Biochemist: The target is a hydrogenase maturation protease from Pseudomonadota: MSTAKILIFAYGNPGRGDDALGPELTAAIELEKLPDVECQTDMQLQVEHVIDLMDRELILFIDADASCAEPFHFSEISGAKDDSYTSHAMTPHALLHAYRTVYKTDPPPAFLLRIRGFQFELGSPMSVKASSNLDAATVFVRNLSMEKTISFWRESVSQGYITRSE

The starting minibinder is: HLSRKERGKLTASEMLQERIRDIEEAGDLSIEETAEVLANQILRLAASLVPGDIIEEAVRAVRESEDPKEVARRFIRRYLQ

Modelled complex:
């Protein structure tokens, strides 16, 4: 079987309230059966996930974020060494760096969607506000998945600054 | 053909070795800071690849050592290669 051109990789713990945002989004996209789109979901990124990045044209990482602006923030990312002293889960930036380290070539173009969440307690349901942000993010990701081009994805990144005037 | 787990171990090995080299080149961390960084890297990179009791012992050994880099190198050789 050939590898799908687009990989959507969401991570989060669905048992921790709004940390379910990523997993819920990939579940919704999987139901649409879009051609050349593969969804993967895990509770967190692991170093072994570098193999899943191979042979892709576009990669989308999806995560819940407690601090970004609503409804979500979309950016293109690159590999970066771990810039934290904490033992927290692997970031998509670190995974892209690991890819470069192991395969000795640049990873495919990668993007990060951070969906604004509010409540992350174990056993909590997703909050109403996070569900609204999920709906908006789902429409956005569907559009990315249908267009399938790096130029469209890059045009969809939040730019804001060009239109600013006094 | 390497399994997903075997390939993961090779990746974790390369990443941990890179961090050790970076610590050596920068030379600006105390022994305690080095131990904490390397313990956290072992947890982040290897916890899904190596049995949990071995991870706990490795983390403790790194944190208690006067030479955390050497303890981390030994962990790589024994469990990630």
């Amino acid at each position: 079987m050939s590898t799908a051109k687009i990989l959507i990789f969401a991570y989060g713990n669905p048992g921790r309230g709004d940390d379910a945002l990523g997993p819920e989004l990939t579940a919704a996209i999987e139901l649409e059966k879009l051609p050349d789109v593969e969804c993967q979901t895990d509770m967190q990124l692991q170093v072994e996930h570098v193999i899943d990045l191979m042979d892709r044209e576009l990669i989308l990482f999806i995560d819940a974020d407690a601090s970004c602006a609503e409804p979500f923030h979309f950016s293109e990312i690159s590999g970066a060494k771990d810039d934290s002293y904490t033992s927290h889960a692997m970031t998509p930036h670190a995974l892209l760096h690991a890819y470069r380290t192991v395969y000795k070539t640049d990873p495919p173009p990668a993007f990060l969607l951070r969906i604004r969440g509010f409540q992350f307690e174990l056993g909590s349901p997703m909050s109403v506000k996070a569900s609204s942000n999920l709906d908006a993010a789902t429409v956005f990701v569907r559009n990315l998945s249908m267009e399938k081009t790096i130029s469209f994805w890059r045009e969809s990144v939040s730019q804001g600054y060009i239109t600013r005037s006094e | 053909h390497l399994s997903r787990k075997e390939r993961g171990k090779l990746t974790a090995s390369e990443m941990l070795q890179e961090r050790i080299r970076d610590i050596e080149e920068a030379g600006d961390l105390s022994i305690e800071e080095t131990a904490e960084v390397l313990a956290n890297q072992i947890l982040r990179l290897a916890a899904s690849l190596v049995p949990g009791d071995i991870i706990e012992e490795a983390v403790r050994a790194v944190r208690e050592s006067e030479d955390p880099k050497e303890v981390a190198r030994r962990f790589i050789r024994r469990y990630l290669q």

Structural biologist: All the structures and binding outcomes here are computed predictions, not measurements.

Biochemist: What does A12M/D22E/Q41N do to the binder?

Structural biologist: It ranks far lower than the start, which remains our reference, the best design so far. Binder D22, on helix 1, forms a salt bridge with target K81, while A12 and Q41 only graze target V47 and D82, respectively. The variant has no reliable pose, so its contacts are unknown. Methionine may crowd the interface, or the longer glutamate may misalign the bridge.

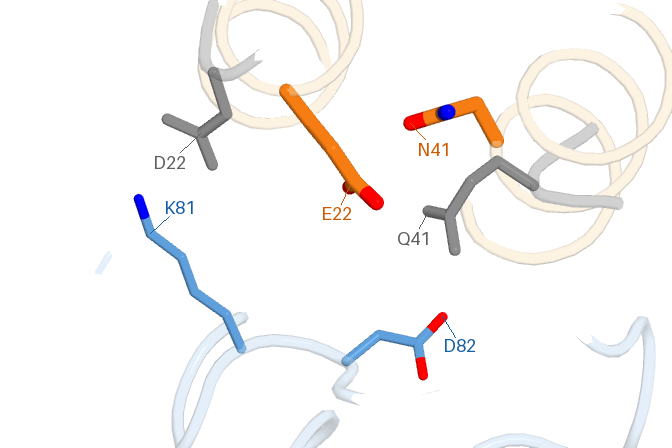
D22E and Q41N overlaid on the reference pose near target K81 and D82, with old side chains gray, new ones orange and target residues blue. Dashes in these pictures mark polar contacts in a single prediction; the description keeps to bonds found in a majority of the models.

Biochemist: How about R4V/D22E?

Structural biologist: That ranks far worse. Binder R4 lies against target E48 and pairs with target D52, an acidic patch suited to a long, positive side chain. Valine has neither the charge nor the reach. With no dependable pose and D22 also changed, that explanation is tentative.

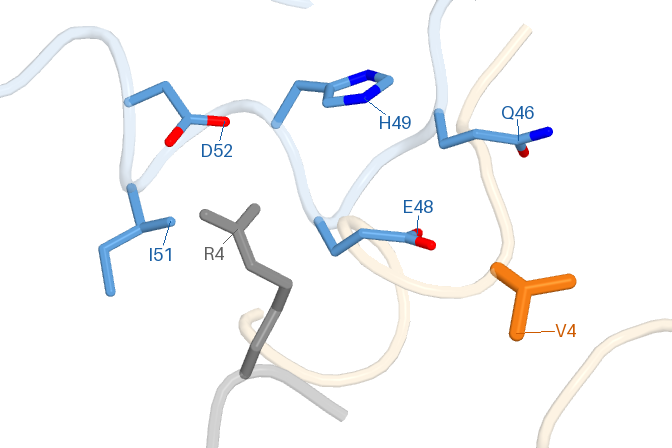
R4V overlaid on the reference pose near target E48, I51 and D52.

Biochemist: What happens with E18L/L45E/L49R?

Structural biologist: It is predicted to be strongly deleterious, and its placement is uncertain. Binder E18 hydrogen-bonds to target H97, which a leucine side chain cannot do. Binder L45 and L49, on helix 2, both brush target V47, so the other swaps may bring charges against a nonpolar surface.

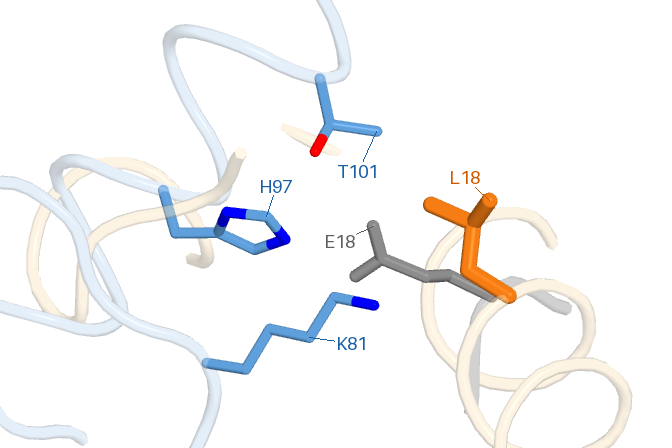
E18L overlaid on the reference pose near target K81, H97 and T101.

Biochemist: And R4K/D22E?

Structural biologist: It ranks lower, again without a trustworthy pose. Both charges survive, but the bridges to target D52 and K81 may also depend on side-chain shape. The drop is smaller than with R4V/D22E, which differs only at binder position 4, suggesting that a long, positive residue helps there.

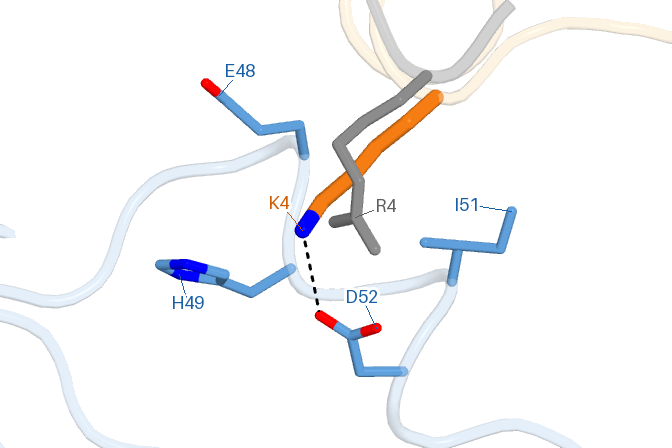
R4K beside target E48, I51 and D52.

Biochemist: Where does A12G/S48Q land?

Structural biologist: It ranks far lower. Binder S48 hydrogen-bonds to target E48, and glutamine may be too long for that spacing. Glycine could also loosen helix 1 and give up the light touch on target V47. The new contacts are too uncertain to distinguish these possibilities.

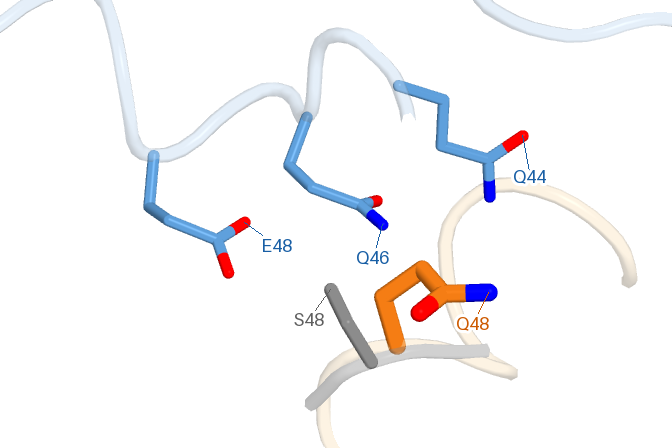
S48Q overlaid on the reference pose near target Q44, Q46 and E48.

Biochemist: What about E18D/D22N?

Structural biologist: The pair ranks worse. Aspartate shortens the side chain that reaches target H97, and asparagine removes the charge that pairs with target K81. Either could matter, although the variant cannot be placed reliably.

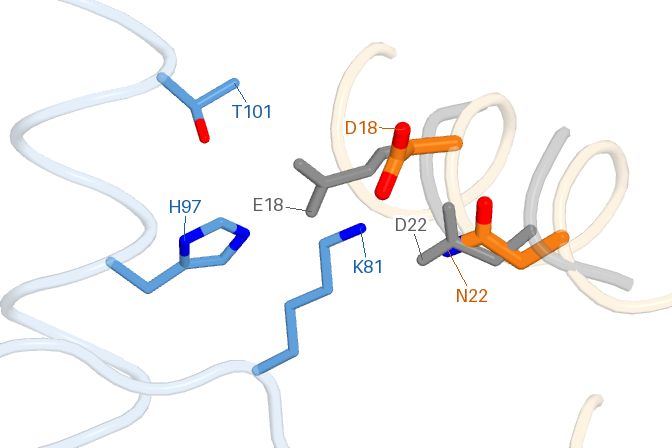
E18D and D22N beside target K81, H97 and T101.

Biochemist: How does E18N/R19L/R44Y fare?

Structural biologist: It ranks much worse, with no settled pose. Binder R44 forms a salt bridge with target D82 and hydrogen-bonds to the backbone of target T86 and H88. Binder R19 bonds to the backbone of that same D82. Replacing both arginines and E18 probably disturbs polar contacts with this loop and with target H97 at once.

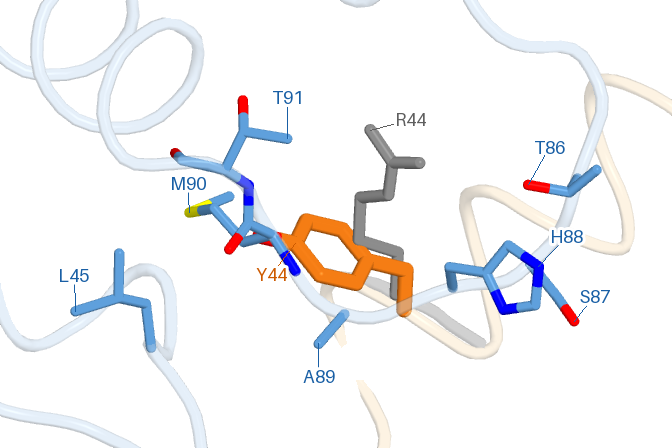
R44Y overlaid on the reference pose near target T86, S87, H88 and M90.

Biochemist: What comes of I54V/K69M?

Structural biologist: It ranks far higher and becomes the reference. These positions, on binder helices 3 and 4, have no persistent target contact before or after. Elsewhere, binder S48 gains packing against target Q46, while binder R4 and T11 lose packing against target E48 and V50, respectively. Those shifts don't readily explain the gain; an effect on the binder's own fold is possible.

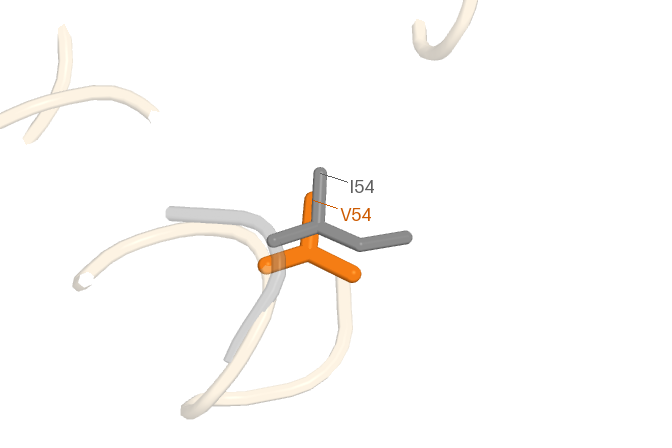
I54V, with no target residue close enough to be drawn.

Biochemist: And T34S/V54I?

Structural biologist: That ranks lower, so V54 stays. Neither position holds a target contact in either design, leaving the result unexplained at the interface. Restoring isoleucine undoes part of the previous round, which fits a preference for valine, but T34S on helix 2 could equally be responsible.

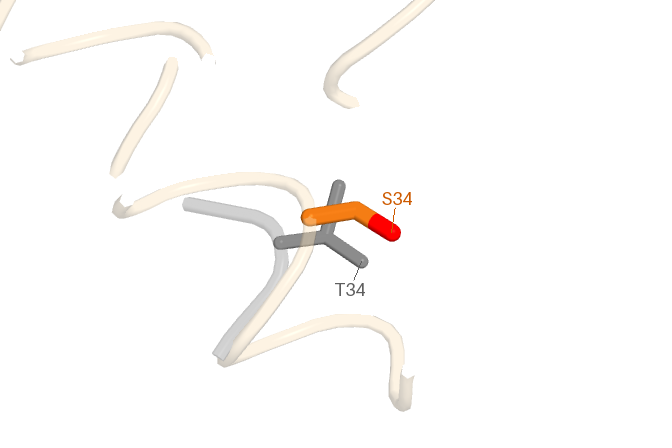
T34S, with no target residue near enough to show.

Biochemist: What is the prediction for A12L/E18D/L45M?

Structural biologist: It is predicted to be strongly deleterious. In this reference, binder E18 contacts target K81 and hydrogen-bonds to target H97. Binder L45 rests on target V47, which binder A12 just grazes. A shorter acid or altered packing around that valine might hurt, but there is no credible pose to inspect.

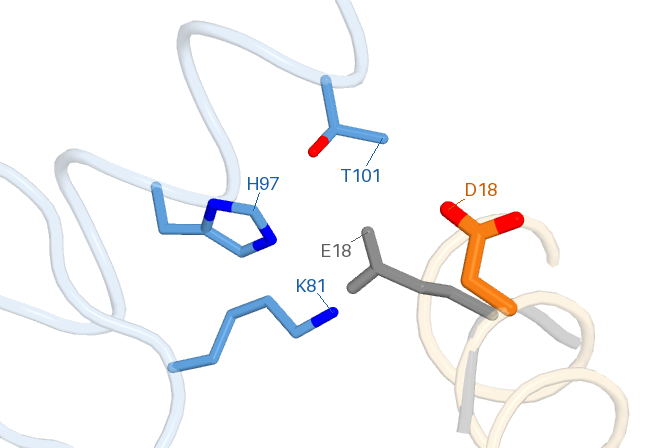
E18D overlaid on the reference pose near target K81, H97 and T101.

Biochemist: How does R19V/R44M compare?

Structural biologist: It ranks far worse, and its position on the target is unresolved. Here binder R19 has no lasting contact, and binder R44 lies against target H88 and M90. Contacts alone offer little explanation. Valine is a poor helix former, and losing two positive charges may also matter.

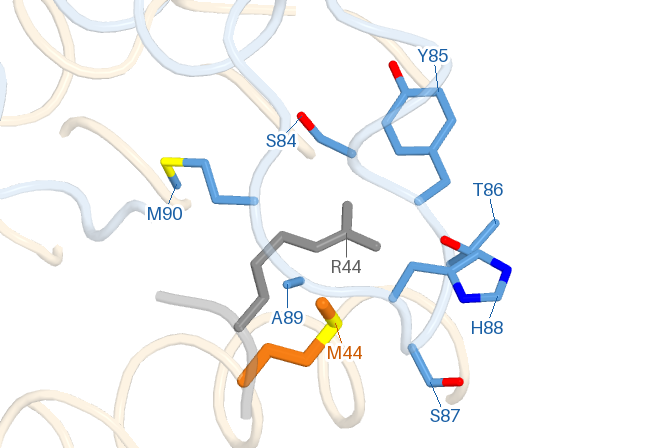
R44M overlaid on the reference pose near target H88, A89 and M90.

Biochemist: What about R7I/Q41A?

Structural biologist: It ranks better, and both swaps enter the reference. Binder R7 rests against target I51, whereas I7 lightly touches target V50, I51 and Y103. Binder R4 also regains its packing on target E48. Isoleucine may suit that largely nonpolar patch better than a charged residue. Binder position 41 has no stable contact either way, but alanine could help by favoring the helix.

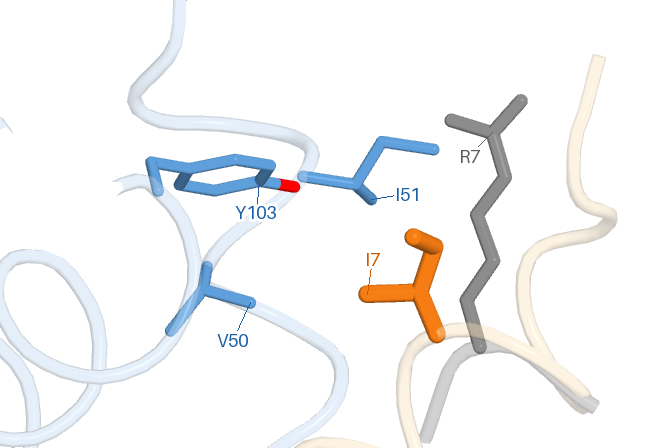
R7I beside target V50, I51 and Y103.

Biochemist: Where does I7R/A47G/R74E come out?

Structural biologist: It ranks much lower, with no convincing pose. It returns a charge to the position facing target V50, I51 and Y103, but earlier references tolerate that arginine. Binder A47 and R74 make no consistent target contact, so glycine in helix 2 or the charge reversal in helix 4 may unsettle the binder itself.

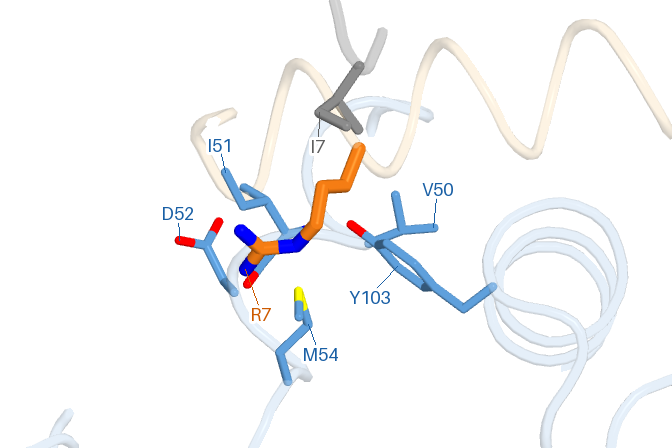
I7R overlaid on the reference pose near target V50, I51 and Y103.

Biochemist: And E18Q/V37W/R44K?

Structural biologist: This round ranks far worse. In the reference, binder R44 lies along target H88, A89 and M90, pairs with target D82 and bonds to the backbone of target S87. Lysine may not reproduce that network. Tryptophan could crowd target Y85, where binder V37 sits, and E18Q removes a charge near target K81. Without a reliable pose, I can't separate them.

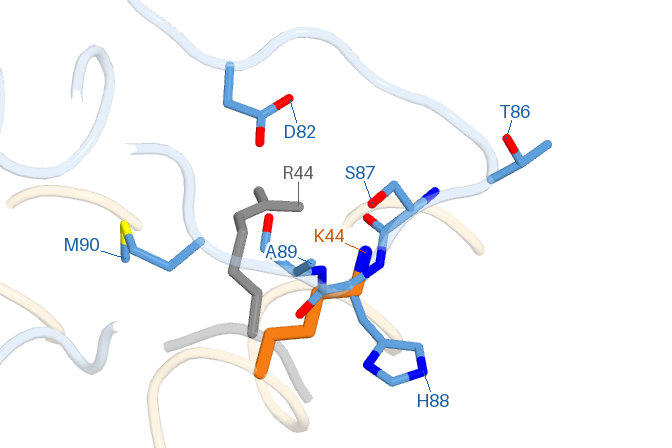
R44K overlaid on the reference pose near target D82, S87, H88 and M90.

Biochemist: What does E14L/M15L/R44M do?

Structural biologist: It is predicted to be strongly beneficial and becomes the reference. Binder E14 only skims target T101, while L14 packs against both T101 and V102. Binder L15 keeps methionine's contacts with target A98 and T101 but loses H97. Nearby, binder L10 gains target V102, and binder T11 gains target A98. Binder M44 gives up the salt bridge and backbone bond, yet still lies along target H88, A89 and M90.

A broader nonpolar face on helix 1 plausibly helps, though no swap is isolated. R44M also appears in the much lower-ranking R19V/R44M, so the accompanying swaps seem to matter.

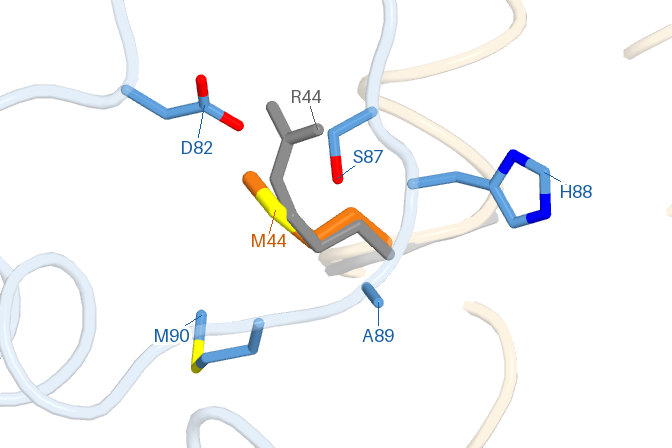
R44M beside target D82, H88, A89 and M90.

Biochemist: Which design is best overall?

Structural biologist: That one, carrying R7I/E14L/M15L/Q41A/R44M/I54V/K69M. It ranks far higher than the start, and its interface is confidently predicted. Its sequence is: HLSRKEIGKLTASLLLQERIRDIEEAGDLSIEETAEVLANAILMLAASLVPGDVIEEAVRAVRESEDPMEVARRFIRRYLQ

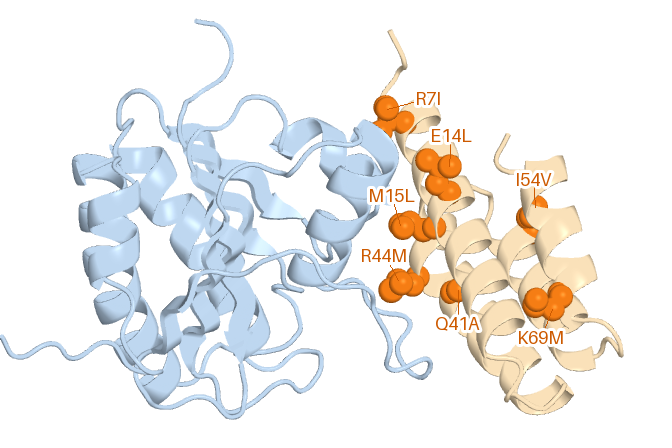
The final complex, with the target pale blue, the binder pale orange and side chains that differ from the start as orange spheres.

Biochemist: So what does this target want from a binder?

Structural biologist: The predictions favor a nonpolar center with well-placed polar contacts around it. On binder helix 1, L10, T11, L14 and L15 cover target A98, T101 and V102, and I7 offers a hydrophobic side chain near target I51. On helix 2, medium-sized nonpolar residues fit: binder V37 meets target Y85, L43 and M44 cover the target loop from H88 to M90, and L45 meets target V47.

Around these, the favored designs keep binder R4 for target D52, E18 for target H97, and D22 for target K81. They also keep compact hydrogen-bonding residues, binder N40 for the backbone of target Y85 and S48 for target Q46 and E48.

The predictions argue against glycine in the helices, charges beside target V47, replacing binder A12, and resizing or neutralizing the polar residues at binder positions 4, 18, 22 and 48. Those cautions come from combined swaps, so each is provisional. Positions away from the interface deserve attention too, since binder V54 and M69 are favored together without any steady target contact.